Designing a minibinder for a PaaI family thioesterase

The target is a PaaI family thioesterase from Burkholderiaceae: MDIRMTAERLAQQGWRRHAPKGFTGLIGPLWSRTEQGILAFGLIAGEDHLNPAGLVHGGMLATLLDQVISTASWQAVGRLPCVTIQLDAQFLSAVKAGAFVEARAEVVKKTREIVFARGELTVSMTIVATGNAVLKILQAVSSH

The starting design is a 64-residue minibinder: SLDYIKEFFERMAKKYGLDPELAKFLQRMLEYRLEFFDASEELVKKYARELILRFFGVEVPASE

This is the structural model for those sequences.
Amino acid sequence: MDIRMTAERLAQQGWRRHAPKGFTGLIGPLWSRTEQGILAFGLIAGEDHLNPAGLVHGGMLATLLDQVISTASWQAVGRLPCVTIQLDAQFLSAVKAGAFVEARAEVVKKTREIVFARGELTVSMTIVATGNAVLKILQAVSSH
Amino acid sequence: SLDYIKEFFERMAKKYGLDPELAKFLQRMLEYRLEFFDASEELVKKYARELILRFFGVEVPASE
């Protein structure tokens, strides 16, 4: 087996493995690592993630972008729920099965009601996708 | 495990008459987000009380 990211190597590098409920869990085990108080995510690309051409499906990459962006937004707004209104993604390089796709995000700006955030996916430190998002911060309204 | 989050939200919804759909939404959001963090039960309950205050206007005592 060539030198690819394995569960053992990921754990040694500080990644923790999760099996989240719902749609995110359907794309397979999700990895996380706290980096200076900010959560990064990772996913090992497998055969079930491929499009008919044998490359990782853009929809799976977009799911990972939404995951990291939504989490960064939640942390930035004091743990209030946020709803994604818009996600734009740019797929810059093909991703193959066996790759460990790392996801990171930052909040660009927040207002009282809106978060503007961007995310980035990397494989071996090469940018393979970028995303920009607008999220609504869910808060109580005084009259419903 | 995070089973205590579900118990807490269900108990608070019953005790304070909270809208059950919104309470369940907040419960599920918190369960999902905290899967990825190492947070003590004490801290998680603090977050839950803050959500209940923000969304329902109910101040839950820390003793709960």

Every structure and binding outcome described here is a computational prediction, not a measurement.

How would you describe the impact of the binder substitutions M29→Q, E31→Q and R33→Y on predicted binding? Positive, most likely. All three sit in the binder's second helix. R33 lies against the target's S70 and W74 and hydrogen-bonds to T71, whereas Y33 packs against all three, suggesting that a broad ring suits this face of the target helix. Q29 keeps methionine's contact with target P81 but not with W74, position 31 makes no lasting contact, and binder Y32 stops packing against target T24. No single substitution can take the credit, and together they form the new parent sequence.

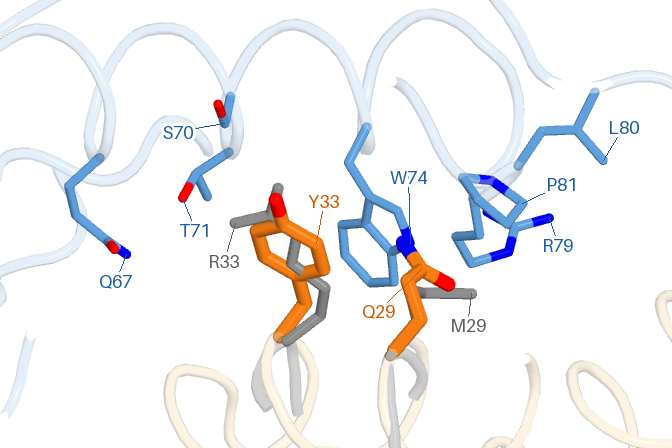
R33→Y and M29→Q near target S70, T71, W74 and P81, with old side chains gray, new ones orange and target residues blue. Each close-up shows one of several predicted models, with close polar atoms joined by dashes; the text counts only contacts that most of the models share.

After L34→D and Y47→L, how well is this binder predicted to bind? Probably less well than before. L34, in the second helix, rests against the target's W74, and aspartate gives up that contact. In the third helix, leucine at 47 still meets target R79, as tyrosine does. Trading a nonpolar neighbor of tryptophan for a short, charged one is a plausible cost, though the smaller side chain at 47 may also matter. Neither substitution is kept.

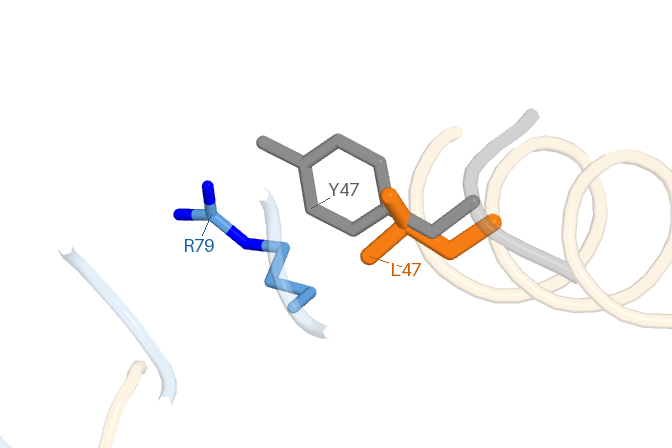
Y47→L beside target R79.

So if I introduce Q29→I and D38→Q, does predicted binding go down? Yes, it drops sharply. In the parent sequence, Q29 touches the target's P81, and D38, in the loop after the second helix, forms a salt bridge with target R16. The variant cannot be placed reliably on the target, so its contacts are unknown. Neutral glutamine cannot form that salt bridge, and branched isoleucine may fit poorly at 29, but the two effects cannot be separated. The parent sequence stays.

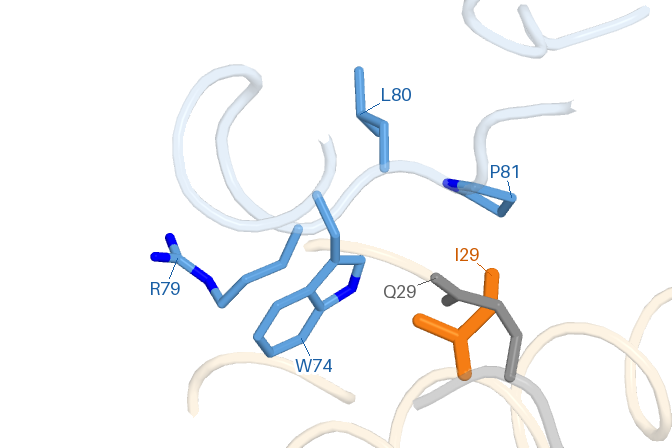
Q29→I, laid onto the parent sequence's pose, near target W74, R79, L80 and P81.

What impact would you expect Y33→H, R54→W and F55→I to have on binding? Negative, most likely, according to the prediction. H33 keeps the target's W74 but loses S70 and T71. In the third helix, W54 retains target L80 and adds G78. F55 spreads across target L80, P81, L138, Q139 and A140, while I55 packs only against L138 and makes a backbone-to-backbone hydrogen bond with V141. The gains apparently fail to repay the packing lost at 33 and 55, and all three substitutions are dropped.

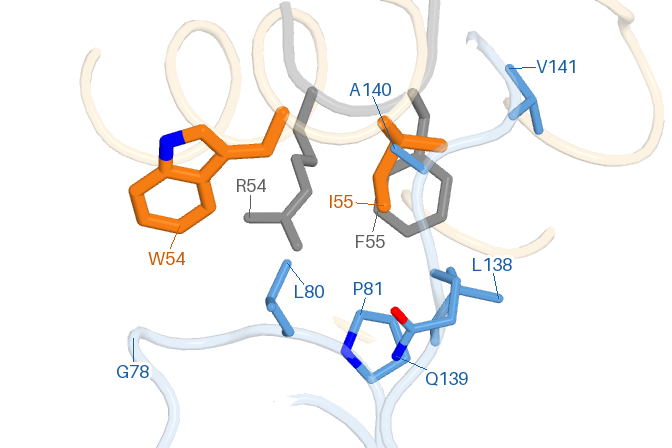
F55→I and R54→W among target G78, L80, P81, L138 and V141.

After F37→E, how well does the binder bind in the prediction? Probably better than before. Phenylalanine at this loop position lies against the target's L39, T71, W74 and Q75. Glutamate gives up L39 and T71 but stays against W74, hydrogen-bonds to Q75 and forms a salt bridge with R79. This substitution comes alone, so the gain belongs to it, probably because pairing with the nearby amide and positive charge is worth more than nonpolar coverage. E37 joins the parent sequence.

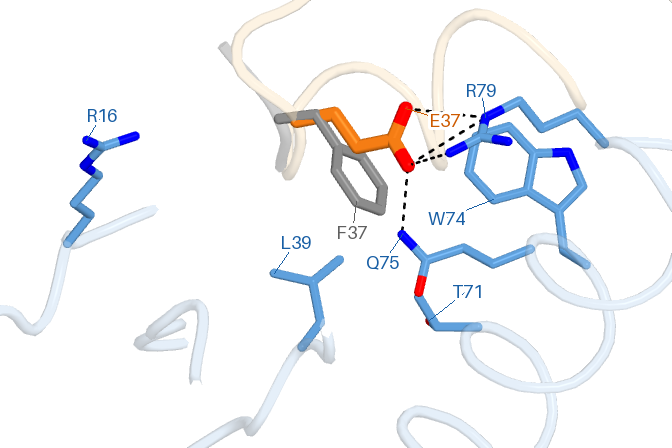
F37→E with target L39, T71, W74, Q75 and R79.

If I now introduce F36→Q and D38→Q, does computed binding go down? Yes, it falls a long way. F36, at the end of the second helix, sits against H18, L30, L39 and F41 on the target's strands, a largely nonpolar patch that should suit a ring better than an amide. D38→Q again removes the charge that pairs with target R16. No trustworthy arrangement of the complex emerges, and either substitution could be responsible. Both are discarded.

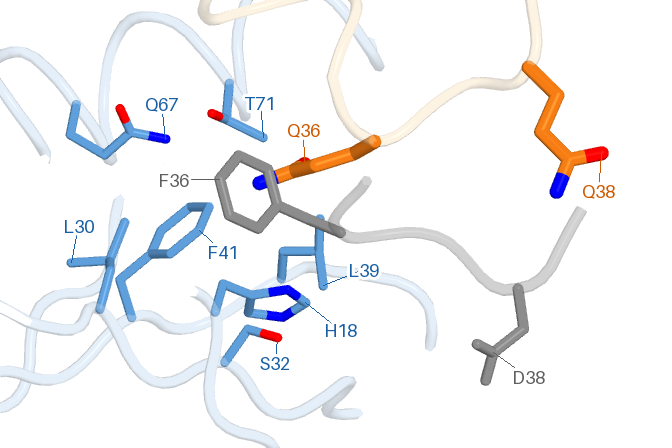
F36→Q and D38→Q, with target H18, L30, L39 and F41.

How would you describe the effect of S63→N on modelled binding? Negligible, most likely. Position 63 lies in the binder's tail, where neither serine nor asparagine holds a contact with the target. One small polar side chain replaces another, and the parent sequence keeps its serine.

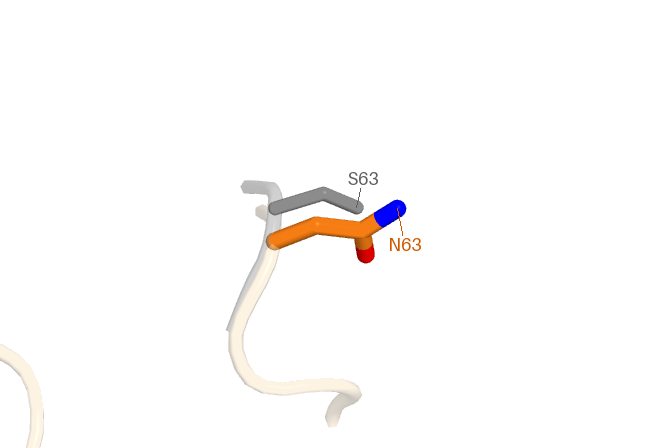
S63→N, with no target residue close enough to draw.

After D3→E and R28→K, how well is the binder expected to bind? Probably about as well as before. These substitutions, in the first and second helices, each preserve a charge, and neither position engages the target steadily before or after. Binder F55 loses its contact with target A140, at no evident cost. The parent sequence is unchanged.

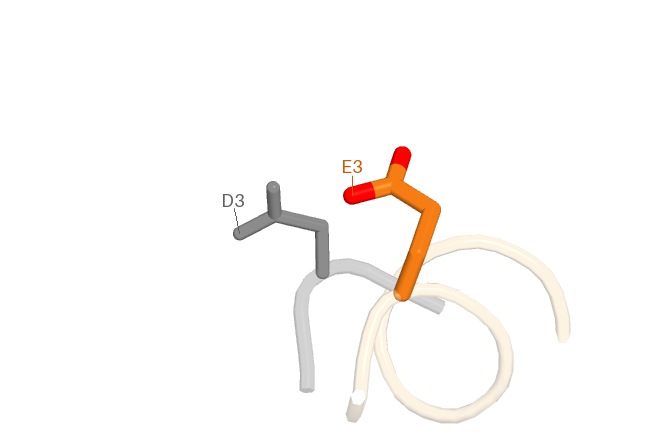
D3→E, with no target residue near enough to show.

So if I introduce E37→W, does predicted binding go down? Yes, it drops steeply. Tryptophan lies against the target's G37, L39, W74 and Q75, but the hydrogen bond to Q75 and the salt bridge with R79 are gone. Nearby, binder F36 trades target L39 for P20, and binder Y32 loses P20. Both aromatic residues tried at 37 trail glutamate, which suggests that its polar partnerships matter, and tryptophan's bulk may also disturb its neighbors. E37 stays.

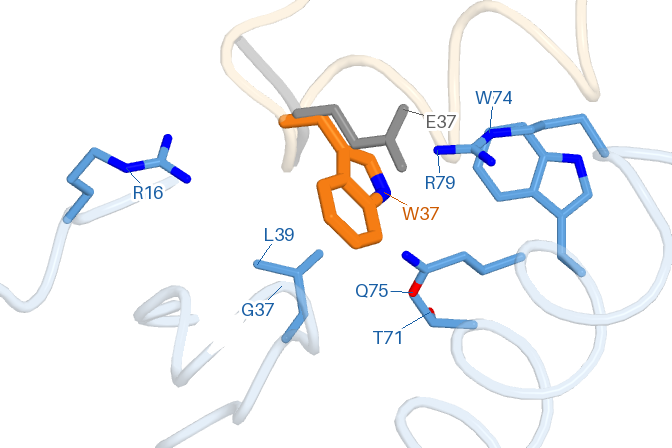
E37→W among target G37, L39, W74, Q75 and R79.

How would you describe the impact of Y33→L and E35→T on computed binding? Strongly negative, most likely. Like histidine earlier, leucine at 33 reaches the target's W74 but not S70 or T71. Position 35, also in the second helix, only grazes the target, at H18, A19 and P20 as glutamate and at R16 and H18 as threonine. Binder L51 gains a contact with target L80. The missing tyrosine looks the likelier cause, although this round does not isolate it. Neither substitution is carried forward.

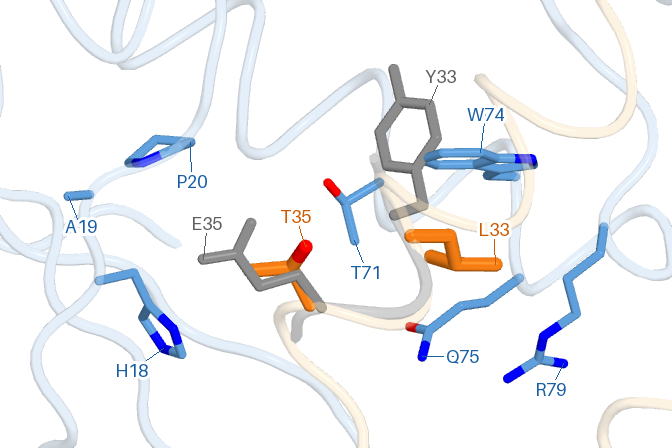
Y33→L and E35→T near target H18, P20, T71 and W74.

After V44→A and F55→Y, how well is this binder predicted to bind? Probably better than before. Both lie in the third helix, where position 44 has no lasting target contact in either form. Y55 keeps phenylalanine's packing against the target's P81, L138, Q139 and A140 and adds a hydrogen bond to the backbone of L138. Binder L26 also comes to rest against target P81. Loops often leave backbone groups free to pair with a hydroxyl, so tyrosine offers a natural explanation, though alanine, which favors helices, may contribute. Both enter the parent sequence.

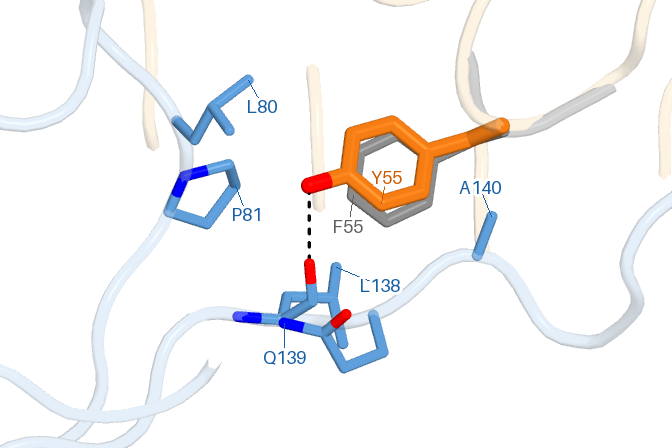
F55→Y beside target P81, L138, Q139 and A140.

If I introduce L34→I, F36→Y and Y55→L, does modelled binding go down? Yes, it drops. I34 still touches the target's W74. Y36 keeps the same strand patch and adds a backbone hydrogen bond with target R16, while binder E35 gains a hydrogen bond to target H18. L55, however, loses target P81, A140 and the hydrogen bond to L138, packing against L80, L138 and Q139, and binder Y32 loses target P20. The losses at 55 plausibly outweigh the new bonds, but the substitutions are not tested apart. The parent sequence stands.

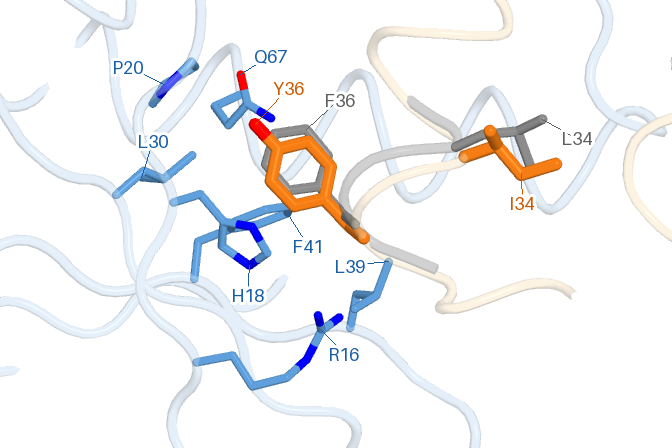
F36→Y and L34→I, with target R16, H18, L30, L39 and F41.

What is the predicted impact of L26→I, F36→D and L51→Q on binding? Very negative, most likely. In the parent sequence, L26 meets the target's P81, F36 covers the strand patch, and L51 brushes target R79, L80 and P81. The variant's position on the target is too uncertain to read contacts from. A carboxylate would be costly to bury against leucines and phenylalanine, though the other substitutions could also unsettle the binder's own helix packing. None is kept.

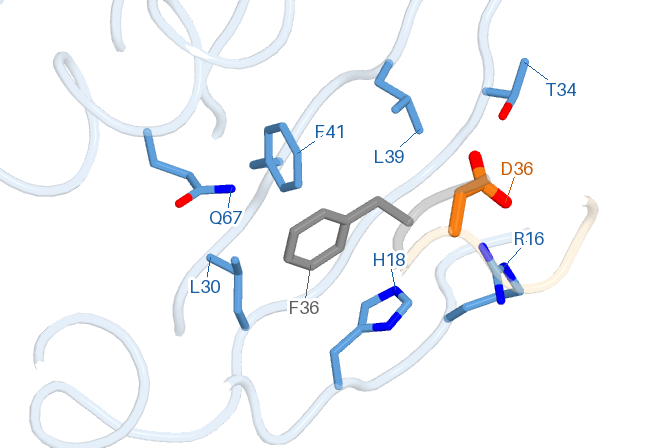
F36→D, laid onto the parent sequence's pose, near target H18, L30, L39 and F41.

After F25→V and L51→I, how well should the binder bind? Probably about as well as before, by the prediction. F25, in the second helix, lies against the target's P81 and L138, and valine holds neither. I51 skims target R79 and L80, much as leucine does. The contacts of F25 seem dispensable here, perhaps because binder Y55 covers the same residues. The parent sequence retains F25 and L51.

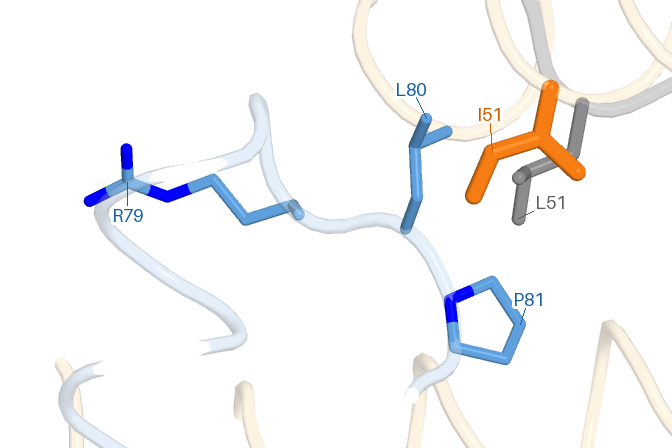
L51→I near target R79, L80 and P81.

So if I introduce D38→Y, does predicted binding go down? No, it holds steady. Aspartate's salt bridge with the target's R16 gives way to a tyrosine that both hydrogen-bonds to that arginine and lies against it. A negative charge is therefore not essential at 38, apparently because another way of holding R16 can compensate. This cautions against blaming the earlier D38→Q rounds on lost charge alone. With no clear gain, D38 remains.

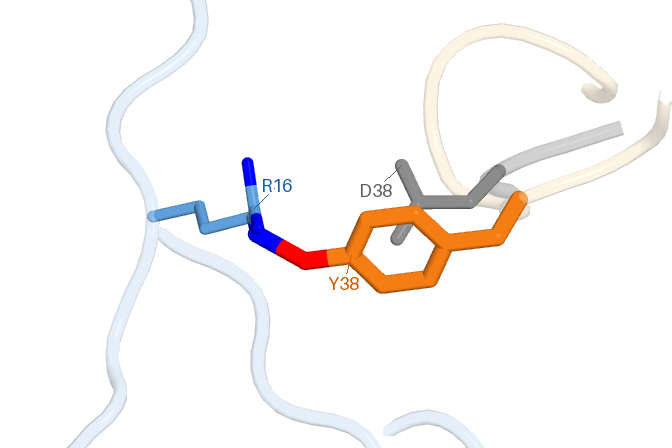
D38→Y beside target R16.

How would you describe the impact of Y33→M and E37→R on predicted binding? Strongly negative, most likely. Methionine removes the ring that spans the target's S70, T71 and W74, and arginine puts a positive charge where glutamate pairs with target R79. Lost packing and charge repulsion are both reasonable guesses, but the variant yields no dependable complex in which to check them. Both substitutions are set aside.

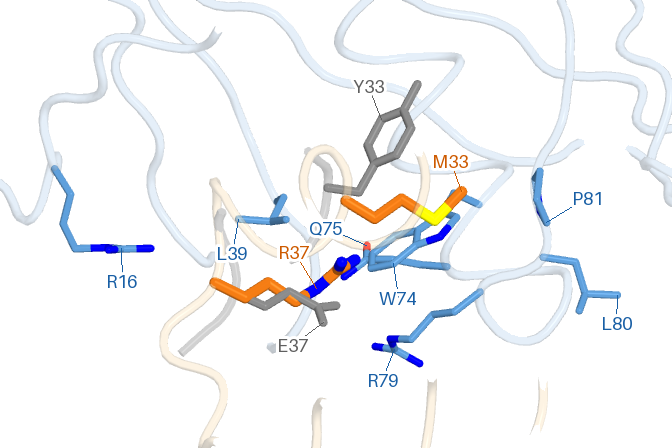
E37→R and Y33→M, laid onto the parent sequence's pose, near target W74, Q75 and R79.

The best design overall carries M29→Q, E31→Q, R33→Y, F37→E, V44→A and F55→Y, and is predicted to bind far better than the starting design, with a confidently modelled interface: SLDYIKEFFERMAKKYGLDPELAKFLQRQLQYYLEFEDASEELAKKYARELILRYFGVEVPASE

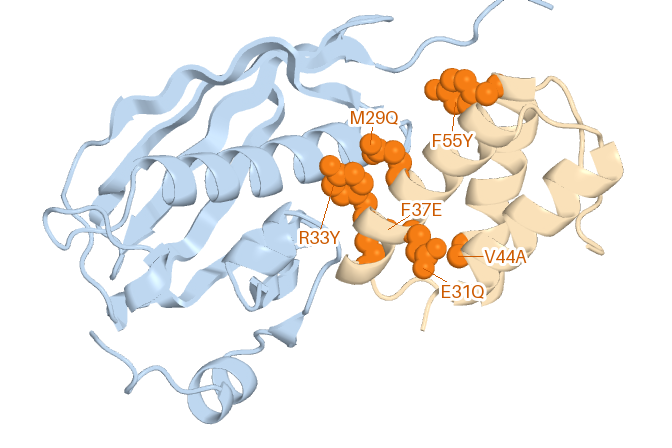
The whole final complex, with the target pale blue, the binder pale orange and side chains that differ from the start as orange spheres.

The predictions favor a binder that presents aromatic rings from its second helix: tyrosine at 33 across the target's S70, T71 and W74, and phenylalanine at 36 on target H18, L30, L39 and F41. Beside them, binder Y32, which is never varied, hydrogen-bonds to target T24 and Q67, and nonpolar L34 meets target W74. From the third helix they favor tyrosine at 55, which combines packing on the target's loops with a hydrogen bond to the L138 backbone. The preferences at 33, 34, 36 and 55 are inferred from rounds with several substitutions.

The cleanest evidence concerns the binder's loop, where the predictions favor glutamate at 37, facing target Q75 and R79, and accept either aspartate or tyrosine at 38, facing target R16. They argue against smaller or non-aromatic side chains at 33, glutamine or aspartate at 36, aliphatic residues at 55, and bulky aromatics or, less certainly, a positive charge at 37. Conservative substitutions away from the interface, at binder positions 3, 28 and 63, are expected to change little.